Fitting a minibinder to a cysteine methyltransferase

A tryptophan sits in a loop on the surface of a cysteine methyltransferase from Eubacteriales, at a site it shares with a phenylalanine, a histidine and several lysines. This enzyme is the target for an 89-residue minibinder. All structures and binding outcomes here are computed predictions, not measurements.

Target sequence: MNKEEIIEYCLTLKNTYKDCPFSDDFESVTMKHCENKKWFALLMNVNERLYLNIKTDPNYSDILRNTYDYIIPAYHMNKEHWNTIIVDEKVDKTLVKELIEQSYQLTR

Starting binder: GRKEVIERITEAINKNNSDESDGLLFLLYKAAQDKNVPLEFLEIVLELVQSPKSERQKILKKLKKIVEEKPSLAKYYEVIAKIVNEFAN

A model of the two together, with the target as the first chain:
Amino acid sequence: MNKEEIIEYCLTLKNTYKDCPFSDDFESVTMKHCENKKWFALLMNVNERLYLNIKTDPNYSDILRNTYDYIIPAYHMNKEHWNTIIVDEKVDKTLVKELIEQSYQLTR
Amino acid sequence: GRKEVIERITEAINKNNSDESDGLLFLLYKAAQDKNVPLEFLEIVLELVQSPKSERQKILKKLKKIVEEKPSLAKYYEVIAKIVNEFAN
Repeated sequence: MNKEEIIEYCLTLKNTYKDCPFSDDFESVTMKHCENKKWFALLMNVNERLYLNIKTDPNYSDILRNTYDYIIPAYHMNKEHWNTIIVDEKVDKTLVKELIEQSYQLTR
Repeated sequence: GRKEVIERITEAINKNNSDESDGLLFLLYKAAQDKNVPLEFLEIVLELVQSPKSERQKILKKLKKIVEEKPSLAKYYEVIAKIVNEFAN
């Protein structure tokens, strides 16, 4: 998966929009709910890698981190509630979409 | 020191676990990486995070005064102000 594919999928979810938190920095992109302005996904480039932060249930976070080597405690967000997916061409796209949708539902 | 204040802001944001917490924490990490952000600015951010919503506009004025003296901080102020206004109610 790439950055554009992730953004496209996030914006297929109902009542969502993308935002750049800093007006002069396009490296960080948030996906937010229109109604409550909460973040449900954050994309960043970190050390030439694409990081996707999504919110997860804390109990599921531990399972994910122990199961997948590309899922780590969140970079730049609350580590109890957020996980980072290190995204490349080889990630399981179905898992990534499921985790995005889970984050979307948790932040409604 | 600077590191101690950053840790206190992080703890305050996570303890409150409010709707604006994710944006404020992301801002904090970005500002903490910028050596040009002075300790005084970070101390006022801590005050803002620890304050009830009714006091936040007053505290934003303190940040604005610092930005007038150091315009390079405007980008952090703008994000803080946006978050405070988005979650004012």

The binder's second helix lies against the target's Trp39, Phe22 and His76. Its first helix reaches target Asn78, while its fifth meets target Phe22 and several charged residues.

The first mutant has tryptophan in place of Phe26, a second-helix residue resting against the target's Pro21, Phe22, Trp39, Leu42 and His76. It is predicted to perform on a par with the starting design, which is retained. The larger ring also reaches target Ser28 and Met77, so there appears to be room for it, though it brings no clear benefit alone.

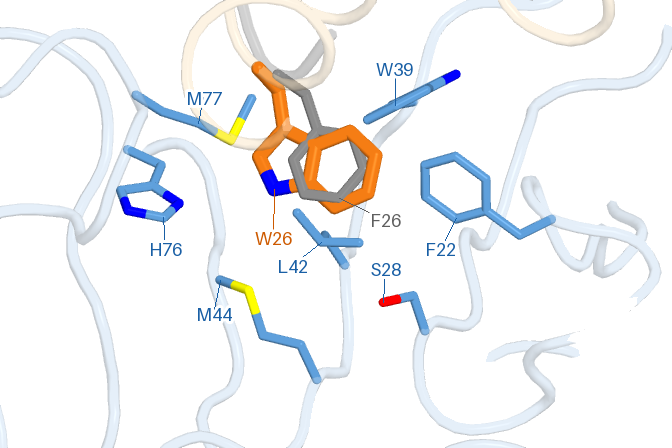
Tryptophan (orange) in place of Phe26 (gray), with target residues including Phe22, Trp39 and Leu42 in blue. Only one of the repeated predictions is pictured each time, with dashes for its possible hydrogen bonds; the text counts only contacts that most of the models share.

The next mutant puts arginine in place of Phe26, amid the same neighbours. The modelled interface is far less stable, and the edit is dropped. No reliable pose emerges, probably because this largely nonpolar pocket cannot accommodate a buried charge.

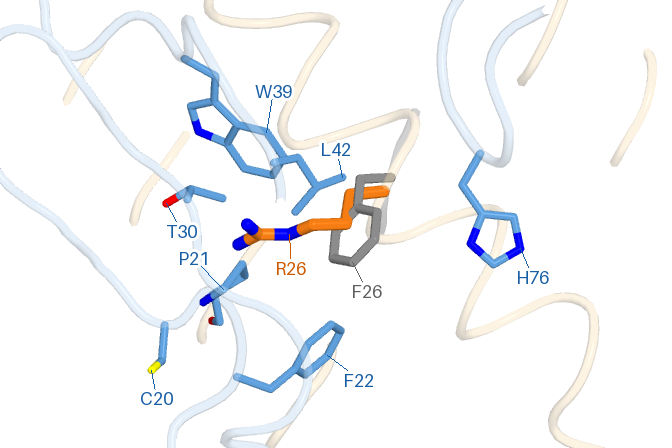
Arginine in place of Phe26, laid onto the earlier pose beside target Phe22, Trp39 and Leu42.

Tryptophan in place of Phe26 is now paired with glutamate in place of Gln33, which hydrogen-bonds to target His76 from farther along the helix. This mutant should bind more avidly than the start, and both edits are kept. The tryptophan touches target Ser28 and Met44, the glutamate keeps the histidine bond, and binder Ile13 settles against that histidine too. Since tryptophan alone makes little difference, the glutamate seems to help, by itself or with the larger ring, perhaps as a stronger hydrogen-bond acceptor.

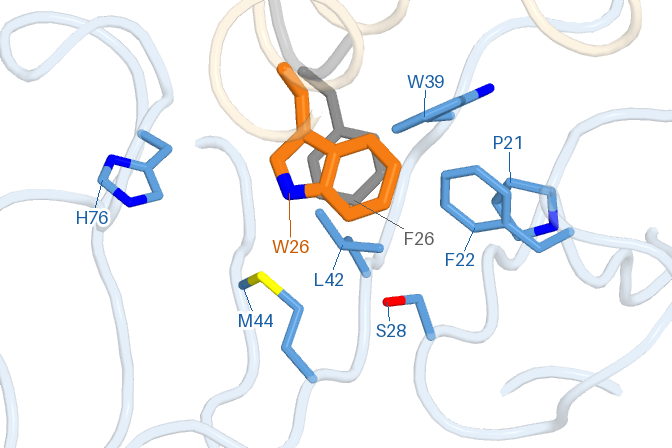
Tryptophan in place of Phe26, with target Phe22, Ser28, Trp39 and Met44.

Phenylalanine in place of Trp26, in the pocket, comes with leucine in place of Phe87, which leans on target Lys37 and Lys38 from the fifth helix. This form is predicted to perform worse than the best design so far and is set aside. The smaller ring loses target Pro21, Phe22 and Ser28, and the leucine finds no lasting partner. Either loss could be responsible.

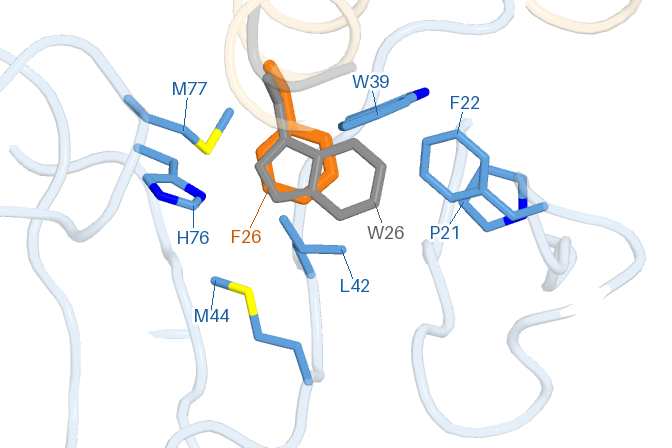
Phenylalanine in place of Trp26, with target Pro21, Phe22, Trp39 and Leu42.

Another mutant has threonine in place of the pocket's occupant, Trp26, and methionine in place of Ile13, a first-helix residue touching target His76, Met77 and Asn78. The computed interface is far less stable, and neither edit stays. No dependable pose is found. Threonine is probably too small and polar for the pocket, although the methionine may contribute.

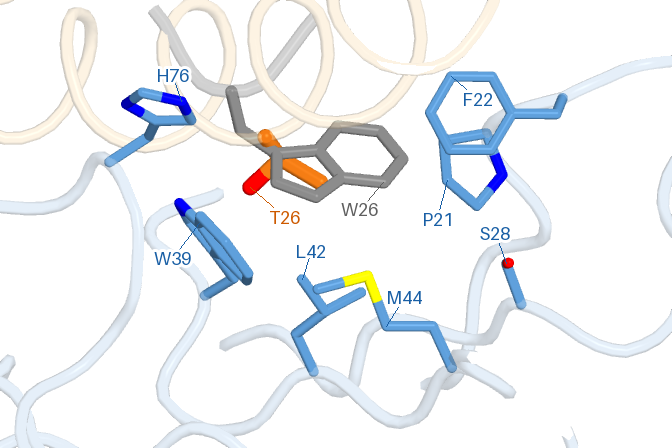
Threonine in place of Trp26, with target Phe22, Trp39, Leu42 and Met44.

Glutamine in place of Gly23 adds a side chain where the second helix only grazes target Trp39. The mutant should bind more avidly, and it becomes the best design so far. Glutamine lies against Trp39 and hydrogen-bonds to it and to the backbone of target Lys37, though binder Glu33 loses its histidine bond. It likely fills a gap, and it also favors a helix more than glycine does.

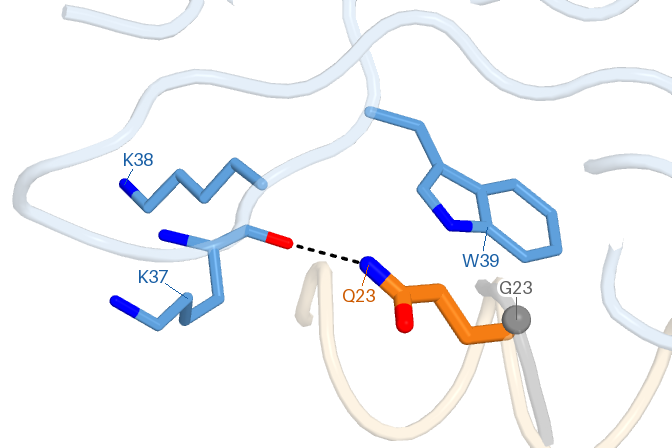
Glutamine in place of Gly23, with target Lys37, Lys38 and Trp39.

Alanine in place of Tyr29 removes a second-helix ring that rests on target His76. Predicted performance is on a par with the best design so far, so tyrosine stays. Alanine still touches the histidine, binder Trp26 now does too, and binder Glu33 bonds to target Tyr75 and His76. These neighbours may compensate for the ring.

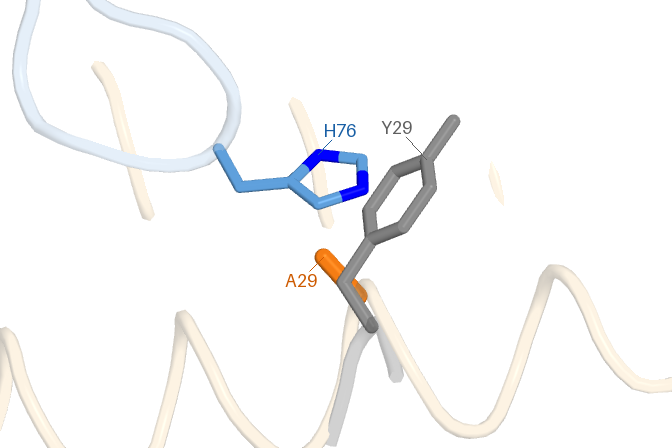
Alanine in place of Tyr29, with target His76.

Histidine in place of Ile13, which lies against target His76 and Met77, is combined with tyrosine in place of Lys30, a second-helix contact for target Phe22. The interface is expected to be far less stable, and both edits are dropped. Tyrosine keeps the Phe22 contact, but histidine shifts to target Asn78, and binder Asn14 and Asn16 lose their backbone hydrogen bonds there. A salt bridge to target Lys55 also disappears. Disruption around Asn78 is a plausible cause, though neither edit is tested alone.

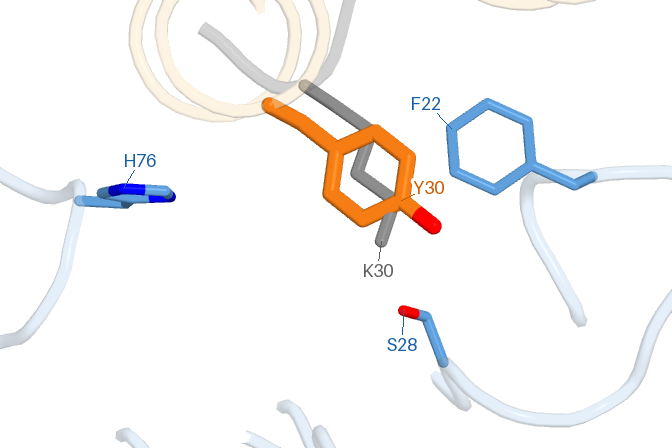
Tyrosine in place of Lys30, with target Phe22, Ser28 and His76.

Next, tryptophan goes in place of both Asp19 and Glu86 of the binder. The aspartate, in the second helix, forms salt bridges with target Lys38 and Lys55, and the glutamate, in the fifth, pairs with target Lys32. This mutant should bind far less avidly and is discarded. Its pose is uncertain, but bulky neutral rings presumably make poor substitutes for acids facing lysines.

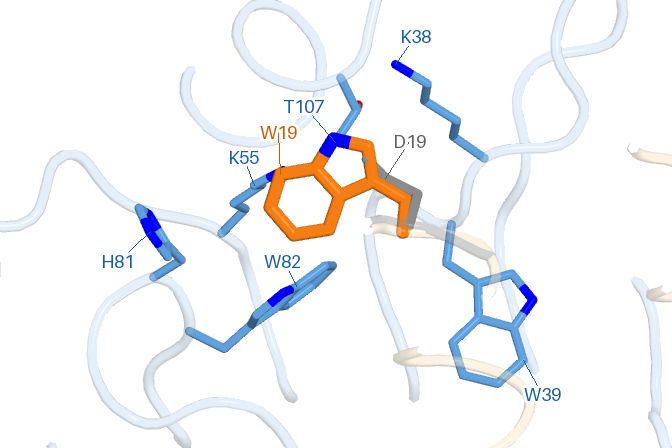
Tryptophan in place of binder Asp19, laid onto the earlier pose near target Lys38, Trp39 and Lys55.

Serine in place of Asp22 shortens a second-helix residue that touches target Met77 and hydrogen-bonds to target Trp82. This form is predicted to perform far worse, so aspartate remains. Serine only brushes target Trp39 and Met77, and binder Gln23 loses its bond to Trp39. Serine is probably too short to reach the ring NH of Trp82.

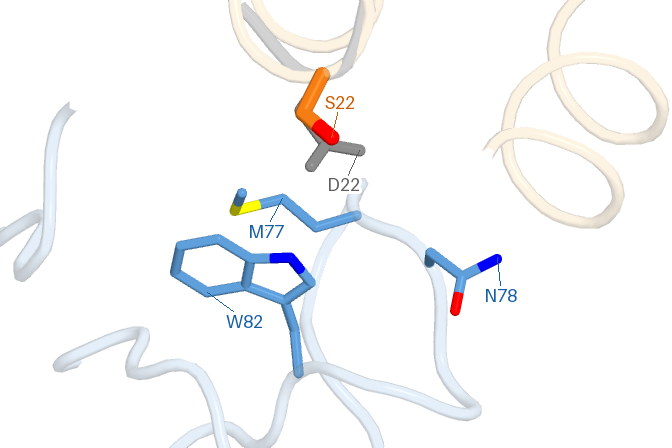
Serine in place of Asp22, with target Met77, Asn78 and Trp82.

Glutamate in place of Asn14, which has a backbone hydrogen bond with target Asn78, accompanies leucine in place of Val79, a fifth-helix residue against target Pro21 and Phe22. The modelled interface is less stable, and the pair is not kept. Both positions retain their partners, so the contacts leave the decline unexplained.

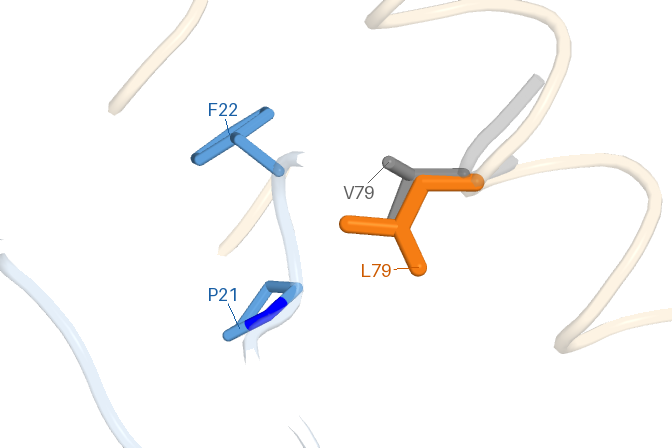
Leucine in place of Val79, with target Pro21 and Phe22.

Isoleucine in place of Leu27 reshapes a second-helix contact with target Phe22. The mutant should bind more avidly than the best design so far and is carried forward. Isoleucine still meets Phe22, binder Glu33 regains target His76, and binder Gln23 trades its earlier hydrogen bonds for bonding to the backbone of target Trp39. The different branching may seat the helix better.

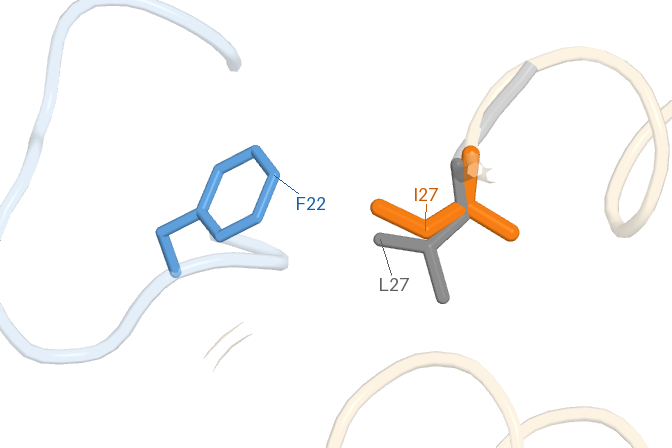
Isoleucine in place of Leu27, with target Phe22.

Methionine in place of Ile83 lengthens a fifth-helix side chain that scarcely reaches target Trp39. It is predicted to perform worse, and isoleucine stays. Methionine does press against Trp39, but binder Trp26 loses target Pro21 and Ser28, and binder Phe87 loses target Lys38. The new contact seems to displace more useful ones.

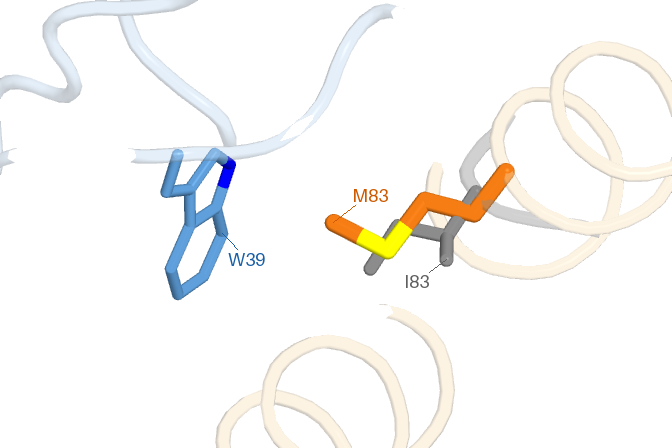
Methionine in place of Ile83, with target Trp39.

Isoleucine in place of Trp26 changes the residue spanning the target's pocket from Pro21 to His76. The computed interface is far less stable, so tryptophan is retained. Isoleucine touches only target Trp39, His76 and Met77, suggesting that nonpolar character is insufficient without the breadth of an aromatic ring.

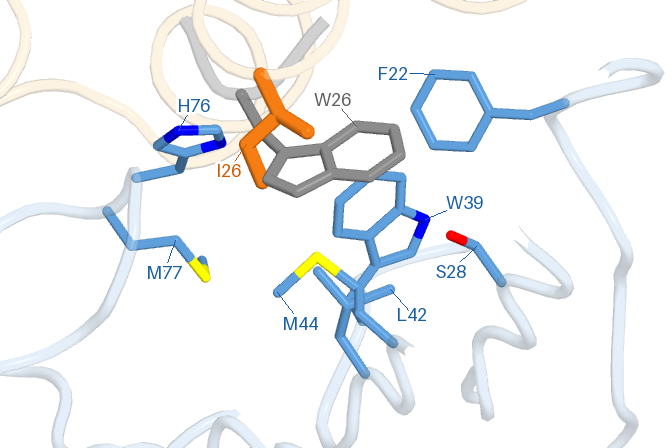
Isoleucine in place of Trp26, with target Phe22, Trp39, His76 and Met77.

Alanine in place of Gln23 trims the side chain that lies on target Trp39 and bonds to its backbone. This mutant should bind less avidly and is set aside. Alanine still touches Trp39 but lacks the hydrogen bond, implying that glutamine supplies more than helix stability.

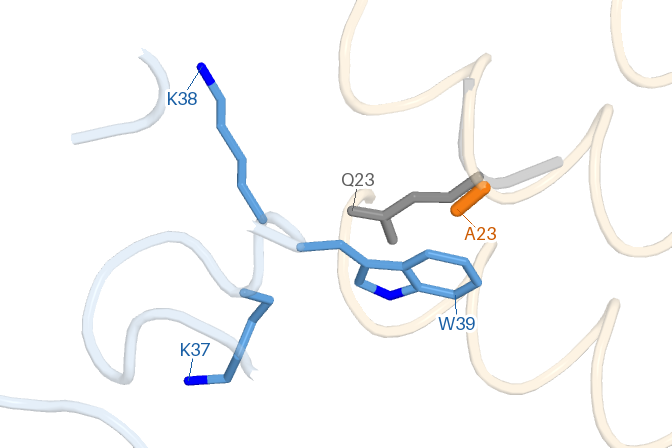
Alanine in place of Gln23, with target Lys37, Lys38 and Trp39.

Phenylalanine in place of Asn14 alters a first-helix residue with a backbone hydrogen bond to target Asn78. Predicted performance is worse, and asparagine remains. The ring rests on target Lys79 and the bond is gone, apparently an unfavorable exchange.

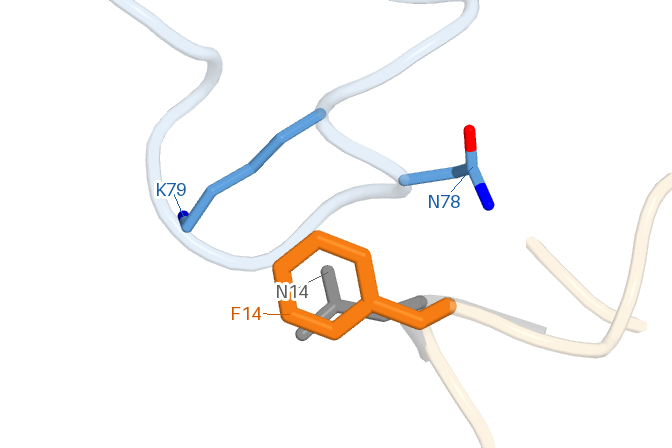
Phenylalanine in place of Asn14, with target Asn78 and Lys79.

Serine in place of Asn16, a loop residue with a backbone bond to target Asn78, is paired with alanine in place of Val79, beside target Pro21 and Phe22. The modelled interface is more stable, and both edits are kept. Serine preserves the bond and alanine touches only Phe22, while binder Trp26 gains target Met77 and binder Lys82 bonds to the backbone of target Cys20. Smaller side chains may allow a closer approach, but the credit cannot be divided between them.

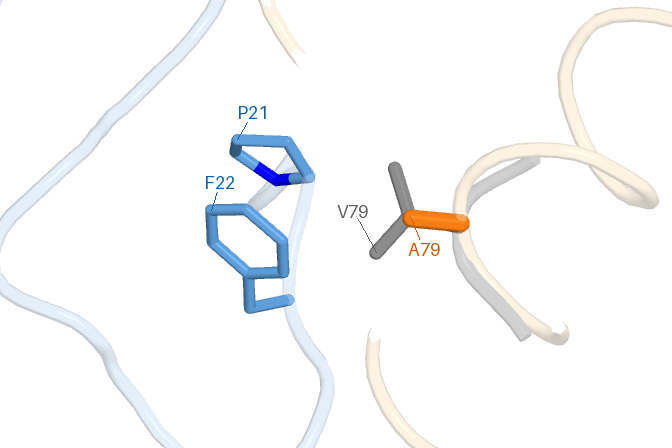
Alanine in place of Val79, with target Pro21 and Phe22.

This mutant is the best design overall, predicted to bind far better than the start and with a confidently modelled interface. It carries Ser16, Gln23, Trp26, Ile27, Glu33 and Ala79.

Final binder: GRKEVIERITEAINKSNSDESDQLLWILYKAAEDKNVPLEFLEIVLELVQSPKSERQKILKKLKKIVEEKPSLAKYYEAIAKIVNEFAN

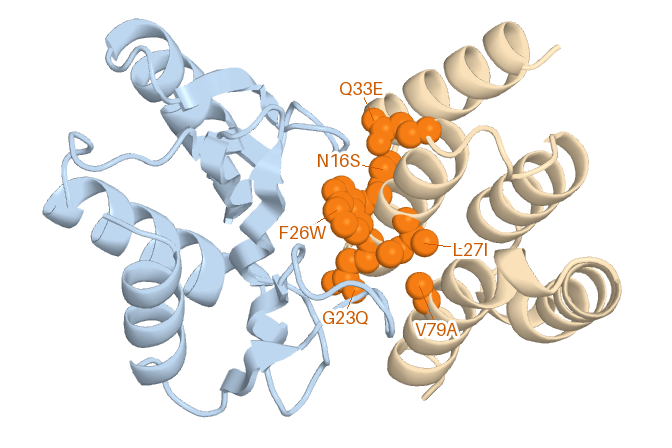
The final complex, with the target pale blue, the binder pale orange and side chains that differ from the start as orange spheres.

The predictions favor a binder built around an aromatic ring at position 26, with tryptophan in the best combination, in the pocket lined by target Phe22, Trp39 and Leu42. Along the same helix they favor aspartate at 22 for target Trp82, glutamine at 23 for target Trp39, isoleucine at 27 for target Phe22 and, alongside the tryptophan, glutamate at 33 for target His76. The ring at 29 appears dispensable. Paired edits suggest, less firmly, keeping acids at 19 and 86 opposite the target's lysines, isoleucine at 13, and small residues at 16 and 79. The changes to avoid are a charged or smaller nonaromatic residue at 26, shortening the hydrogen-bonding side chains at 22 and 23, and substitutions at 14 or 83 that gain a contact at the expense of existing ones.